Changing a minibinder against a Breoghania phosphopantetheine binding protein

The target is a phosphopantetheine binding protein from Breoghania: MTFIVDNWVSADLFFKDQAPENARLEDTAITTQETVIRVLEDVVGTKNLNADSRFLDIGGNSLNLVEVLKQLRAKTGAAPSPRIFFDKQASSVAAISAAIDAQLHTSELAETAG

The starting binder: SNEEKRVARLYREIMKHVQRGEKYVNDPKNKGKATKELKKAKDLLYEIIEIIVENDIDDADVIREYSRLAEKVSRLLARQ

A model of the two together, with the target as the first chain:
Amino acid sequence: MTFIVDNWVSADLFFKDQAPENARLEDTAITTQETVIRVLEDVVGTKNLNADSRFLDIGGNSLNLVEVLKQLRAKTGAAPSPRIFFDKQASSVAAISAAIDAQLHTSELAETAG
Amino acid sequence: SNEEKRVARLYREIMKHVQRGEKYVNDPKNKGKATKELKKAKDLLYEIIEIIVENDIDDADVIREYSRLAEKVSRLLARQ
């Protein structure tokens, strides 16, 4: 788990190790969209997903949705409504990610006593 | 637990709507009724999955029953 804000990876990583490829290639933070892609690829058993990939098009179904939602909740802290995965052509990775981000934003405001 | 009791009640209600939907699916005069009952079952199945996920339920029987009913409702709705 990284505590670094987006694009705040500093030059300090480059001075610590003599394995520069690992420190430069992998980011230290994963976006919501990257998390959604990884969960879908793992649970549904597919590859090469992008923001426009849609749950039902990639092999999503009523059974694997349960595991997708559990993993999304475990990894991000939020699970979007199961309804969005079946109803719309807009059940894309981007839409799922936006739903997660919206829930996380609401939770953060409540915790910080906004 | 309270969540297990709520899931059991929801499954019983879902099965009631599925039974009604099956009865109406086979009767041309009642196709609209079949769709209405099956959509009610579908809405309750969404509640089931929300409970499973929010409470991290990993009971195989609960998850298998969800999948069985979801598949059945999908098949019956496709006939409409």

Every structure and every effect on binding described here is predicted by computation, not measured.

1. Q: What does p.Ser74Glu, in the binder's third helix, do? A: The mutant ranks about level with the start. Ser74 has no steady contact with the target, whereas Glu74 hydrogen bonds to target Ser62. The added bond brings no evident benefit, and the change is not kept.

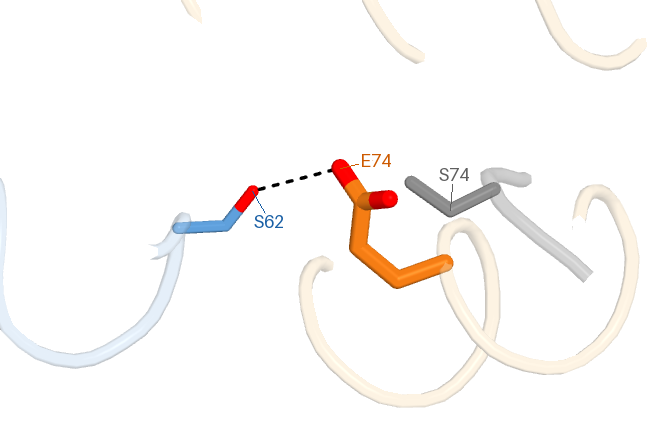
The p.Ser74Glu change beside target Ser62, with the old side chain gray, the new one orange and target residues blue. Here and below, any dashes link polar atoms that lie close in one sampled model; some don't hold up in repeat predictions, and the text doesn't count them.

2. Q: How do p.Tyr46Leu in helix 2 and p.Tyr66Ala in helix 3 fare together? A: Computed binding goes down sharply, and neither is kept. Leu46 still rests against target Pro82, Arg83 and Phe86. Ala66, however, loses the tyrosine's hydrogen bond to the backbone of target Ser62 and its packing against Ser62 and Val66. New contacts elsewhere, including salt bridges to target Lys70 and Arg73, do not compensate. Losing binder Tyr66 is a plausible cause, but Leu46 may share the blame.

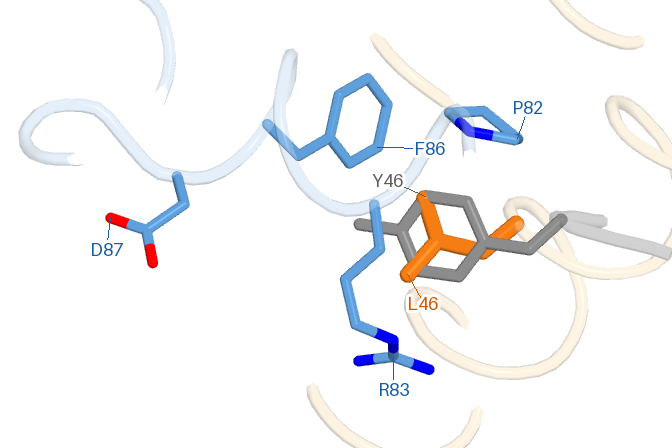
The p.Tyr46Leu change with target Pro82, Arg83, Phe86 and Asp87.

3. Q: What follows from p.Ile52Gly in helix 2? A: This mutant ranks far lower and is dropped. Ile52 only grazes target Val66 and Lys70, yet with glycine the binder cannot be placed reliably on the target. Such light contacts hardly explain the loss; flexible glycine may instead weaken the helix or the binder's internal packing.

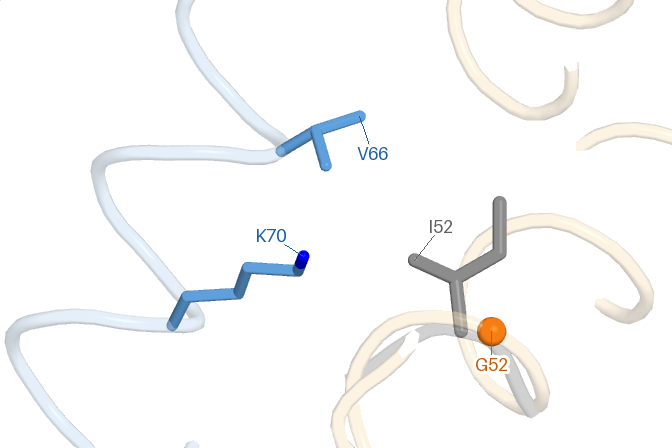
The p.Ile52Gly mutant laid onto the earlier pose, near target Val66 and Lys70.

4. Q: What happens when p.Tyr46Lys is paired with p.Ser67Ala in helix 3? A: The pair comes out far behind in the prediction and is set aside. Tyr46 lies against target Pro82, Arg83 and Phe86, and binder Ser67 against target Leu63, but the mutant has no dependable bound arrangement. A positive lysine beside Arg83 may be unfavorable, although its effect is not isolated.

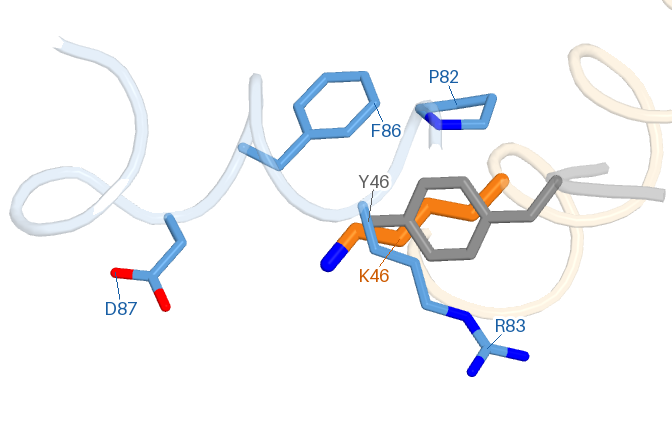
The p.Tyr46Lys change with target Pro82, Arg83, Phe86 and Asp87.

5. Q: Where does p.Ser67Lys place the binder? A: It ranks higher and becomes the best design so far. Like serine, Lys67 contacts target Leu63, and its long hydrocarbon stem may suit leucine better. The binder also shifts: its Lys42 and Tyr46 now meet target Trp8, and its Asp56 forms a salt bridge with target Lys70. The gain could owe as much to this repositioning as to the local contact.

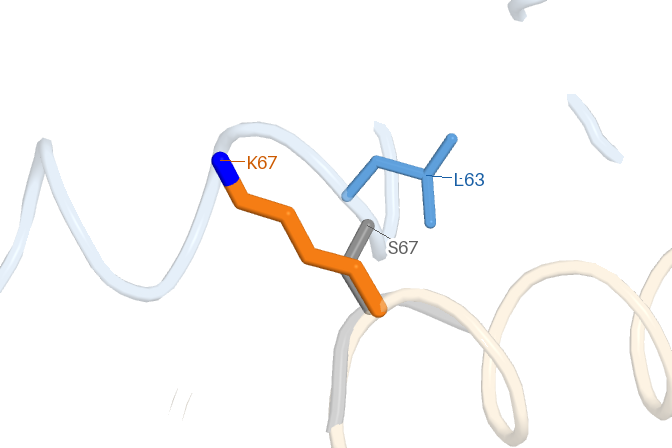
The p.Ser67Lys change at target Leu63, with the old binder laid onto the new pose.

6. Q: With Lys67 in place, what do p.Asp43Arg and p.Tyr46Pro do in helix 2? A: They send computed binding far down and are discarded. Asp43's salt bridge with target Arg83 gives way to a backbone hydrogen bond. Pro46 still touches Arg83 but loses the tyrosine's contacts with target Trp8, Pro82 and Phe86. The binder moves, also separating its Lys42 from Trp8 and its Asp56 from target Lys70. Charge repulsion and proline's tendency to break helices could both contribute.

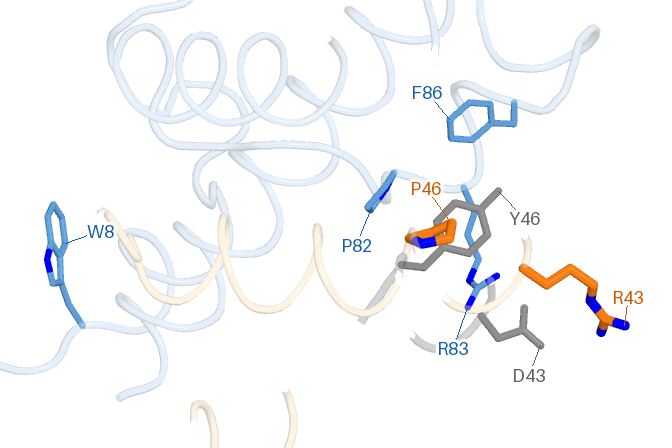
The p.Tyr46Pro and p.Asp43Arg changes with target Trp8, Pro82, Arg83 and Phe86.

7. Q: What about p.Asp43Glu and p.Tyr46Phe at the same positions? A: The mutant comes out ahead in the prediction, and both changes join Lys67 in the best design so far. Glu43 preserves the salt bridge with target Arg83. Phe46 gives up the tyrosine's hydrogen bond and packing with target Trp8 but stays against Pro82, Arg83 and Phe86, while binder Glu50 gains a salt bridge to Arg83. A nonpolar ring flanked by acids appears to suit this patch, though neither change can take sole credit.

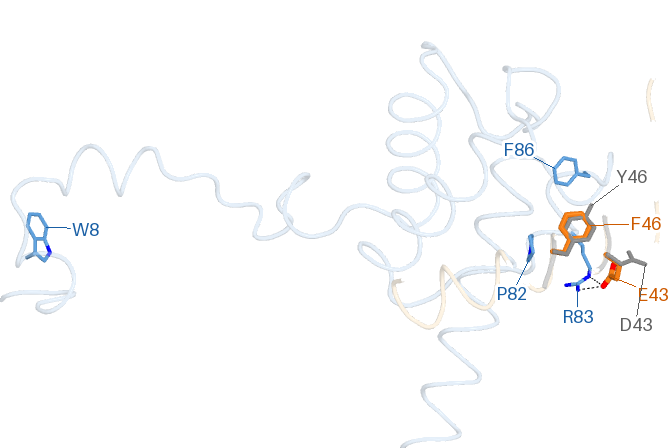
The p.Tyr46Phe and p.Asp43Glu changes with target Trp8, Pro82, Arg83 and Phe86.

8. Q: What results from combining p.Ala70Gly and p.Ser74Glu in helix 3? A: The combination ranks far lower and is not kept. Ala70 brushes target Ser62 and Leu63, whereas Gly70 brushes only Ser62. Binder position 74 loses its faint contact with Ser62. Since Glu74 is neutral in the starting design, suspicion falls on glycine, which may loosen the helix.

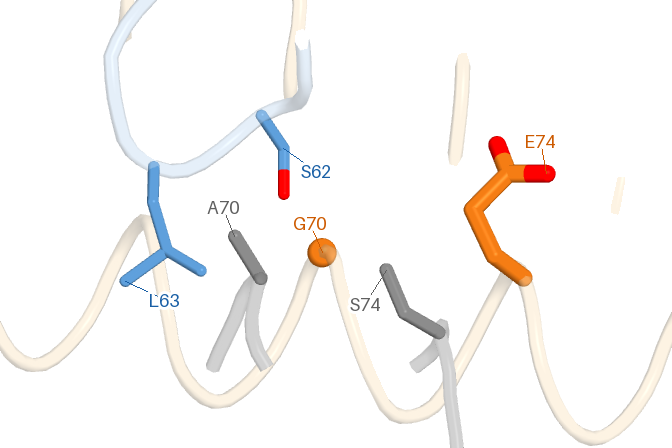
The p.Ser74Glu and p.Ala70Gly changes near target Ser62 and Leu63.

9. Q: How does the binder respond to p.Glu43Asp with p.Ile49Val in helix 2? A: Computed binding holds about steady, so Glu43 and Ile49 stay. Asp43 still pairs with target Arg83, and Val49 keeps isoleucine's contacts with target Val66 and Pro82. Binder Glu50 loses its salt bridge to Arg83 at no apparent net cost. Shorter side chains of the same chemistry seem tolerated here, at least together.

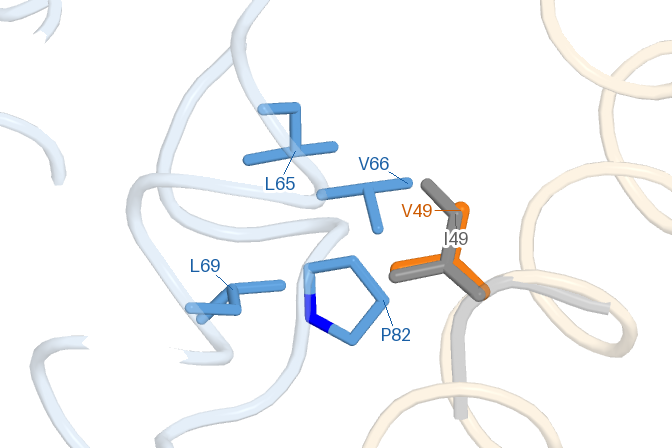
The p.Ile49Val change among target Leu65, Val66, Leu69 and Pro82.

10. Q: What does p.Ala70Gly do alone? A: It comes out far behind in the prediction, and alanine is retained. The light contacts with target Ser62 and Leu63 disappear, and the binder shifts. Glycine is thus enough to produce a loss like that of mutant 8. With so little direct contact at stake, alanine probably matters by supporting helix 3.

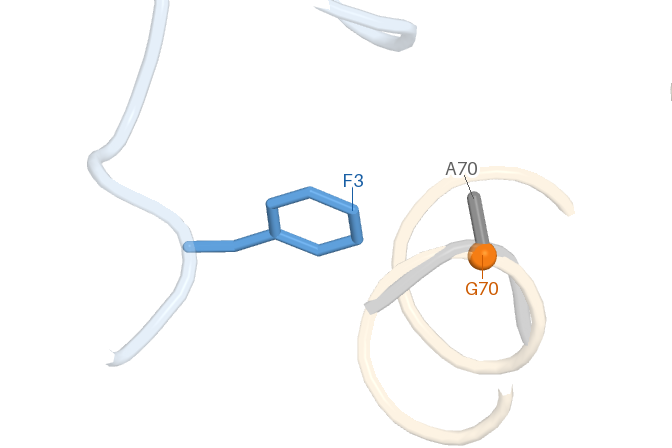
The p.Ala70Gly change and target Phe3, with the old binder laid onto the new pose.

11. Q: What is the effect of p.Asp58Asn, in the loop between binder helices 2 and 3? A: The ranking is essentially unchanged, and Asp58 stays. Its salt bridge with target Lys70 becomes a hydrogen bond in the mutant, suggesting that a neutral polar partner serves about as well here.

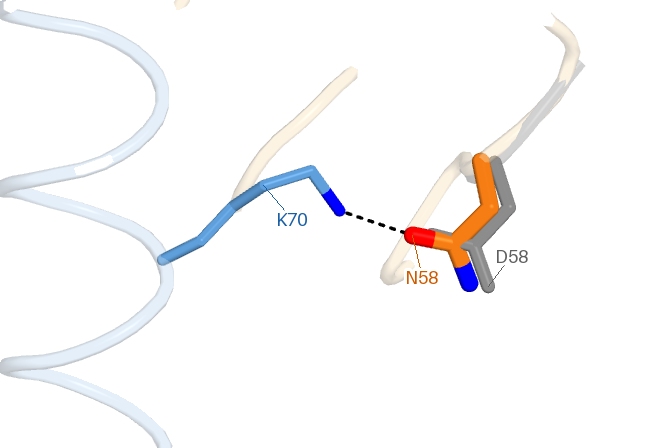
The p.Asp58Asn change beside target Lys70.

12. Q: How do p.Val53Glu and p.Glu54Asn, at the end of helix 2, fare? A: The mutant ranks far below the best design so far and is dropped. Val53 nestles against target Leu69, Lys70 and Arg73, while binder Glu54 only skims Arg73. After the changes, the binder's placement is uncertain. Forcing a charge against Leu69 may be costly despite the basic residues nearby, but a contribution from Asn54 cannot be excluded.

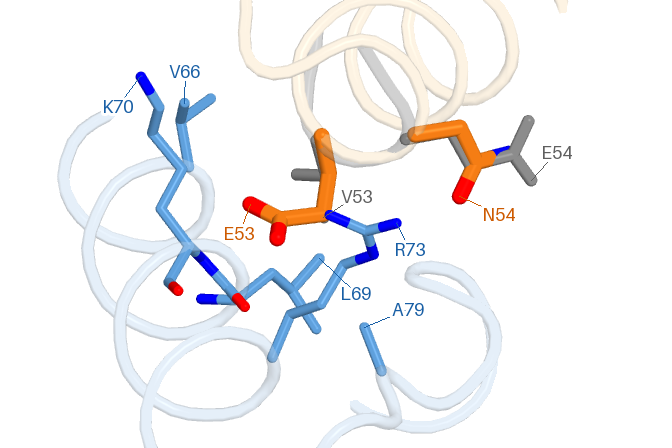
The p.Val53Glu and p.Glu54Asn mutant laid onto the earlier pose, with target Val66, Leu69, Lys70, Arg73 and Ala79.

13. Q: What comes of p.Phe46Glu together with p.Glu50Met? A: Computed binding goes down steeply, so neither is carried forward. Glu46 scarcely reaches target Pro82, Arg83 and Phe86, the surface that phenylalanine covers. Binder Met50 keeps glutamate's contact with Pro82 but cannot form its salt bridge with Arg83. Either loss could matter, with the ring the likelier cause.

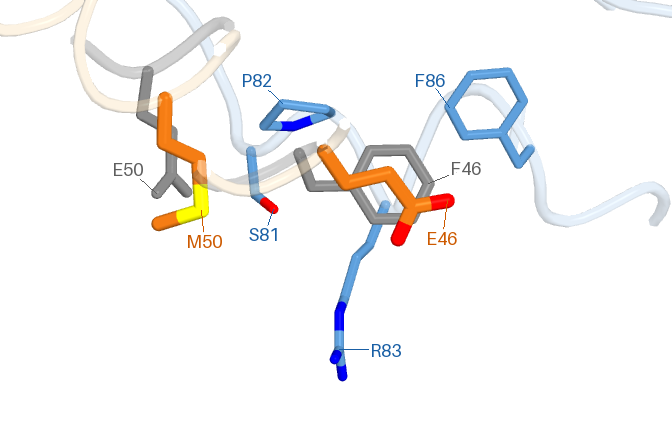
The p.Phe46Glu and p.Glu50Met changes with target Ser81, Pro82, Arg83 and Phe86.

14. Q: Where does p.Glu54Gln rank? A: It roughly ties with the best design so far and is not adopted. Glu54 has only a glancing contact with target Arg73, whereas binder Gln54 and Val53 make backbone hydrogen bonds with it. Binder Asp56 also switches its salt bridge from target Lys70 to Arg73. These polar arrangements seem about equivalent.

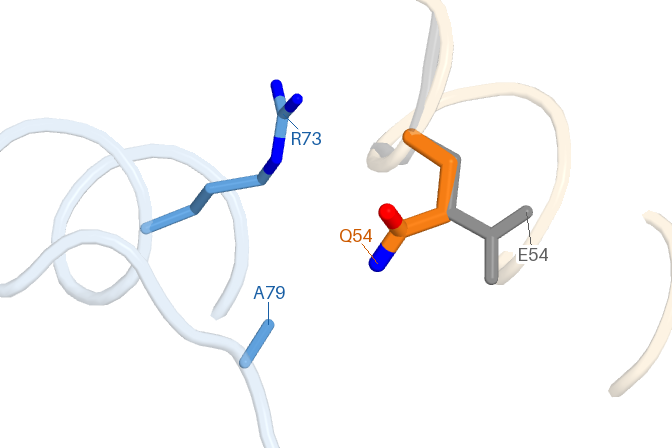
The p.Glu54Gln change near target Arg73 and Ala79.

15. Q: What does p.Ile49Ser do? A: The mutant comes out behind in the prediction, and Ile49 remains. Small, polar serine hardly meets target Val66 and Pro82, against which isoleucine sits. Binder Tyr66 also loses its packing against target Ser62, and binder Asp56 trades target Lys70 for Arg73. Given the tolerance for valine in mutant 9, this site appears to need moderate nonpolar bulk.

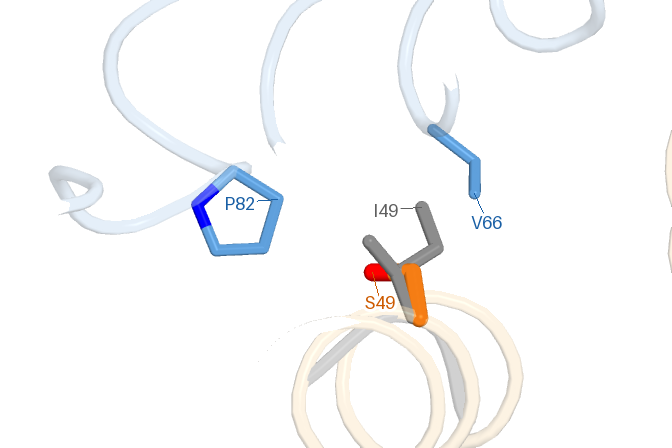
The p.Ile49Ser change at target Val66 and Pro82, with the old binder laid onto the new pose.

16. Q: How does p.Phe46Glu fare by itself? A: It ranks far lower and is rejected. Close packing against target Pro82, Arg83 and Phe86 dwindles to slight contact, and binder Glu43 and Glu50 lose their salt bridges with Arg83. Binder Asp56 again moves from target Lys70 to Arg73. This change suffices for a large loss without Met50, perhaps because the ring both covers nonpolar surface and positions Arg83 for the neighboring acids.

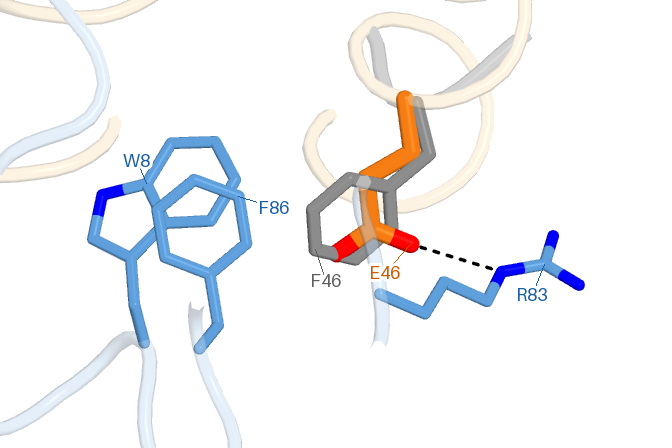
The p.Phe46Glu change with target Trp8, Arg83 and Phe86, the old binder laid onto the new pose.

17. Q: What happens with p.Glu50Gln? A: Computed binding goes down, and the change is not kept. Glu50 leans on target Pro82 and pairs with Arg83, whereas Gln50 makes no lasting contact. Since mutant 9 loses that salt bridge without falling behind, the cost may come from losing the Pro82 packing as well.

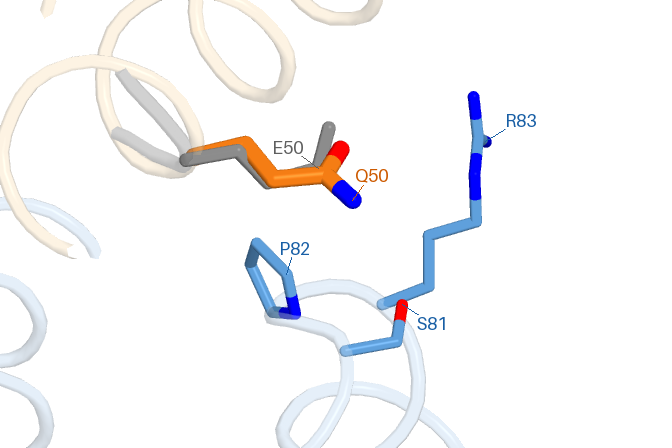
The p.Glu50Gln change with target Ser81, Pro82 and Arg83.

The best design overall is mutant 7, which carries p.Asp43Glu, p.Tyr46Phe and p.Ser67Lys. It ranks far higher than the start, and its interface is predicted with confidence.

Its sequence: SNEEKRVARLYREIMKHVQRGEKYVNDPKNKGKATKELKKAKELLFEIIEIIVENDIDDADVIREYKRLAEKVSRLLARQ

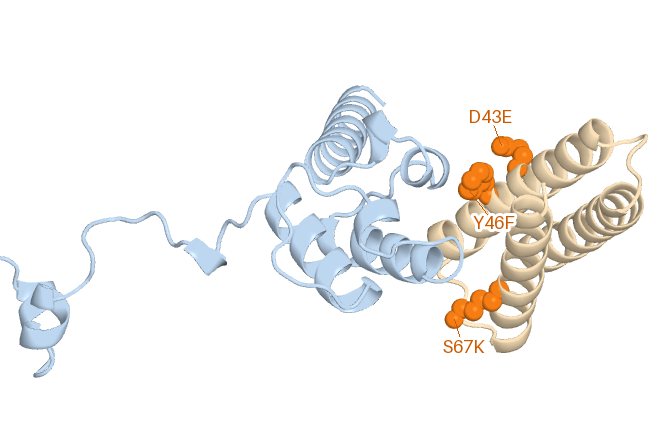
The final complex, with the target pale blue, the binder pale orange and side chains that differ from the start as orange spheres.

The predictions favor a binder whose second helix presents nonpolar side chains: an aromatic ring at 46 against target Pro82, Arg83 and Phe86, isoleucine or valine at 49 against target Val66 and Pro82, and valine at 53 against target Leu69, Lys70 and Arg73. Acids at binder positions 43 and 50 complement target Arg83. The binder's loop engages target Lys70 through Asp56, the Ile57 backbone and Asp58, where asparagine also serves. On helix 3, the predictions favor Lys67 against target Leu63, with binder Tyr66 retained against target Ser62 and Val66.

They disfavor glutamate at binder position 46, serine at 49, glutamine at 50, and glycine at 52 or 70, even though those last positions hardly contact the target. Arg43, Ala66, Glu53, and leucine, lysine or proline at 46 also warrant caution in the binder, though each is tested only alongside another change.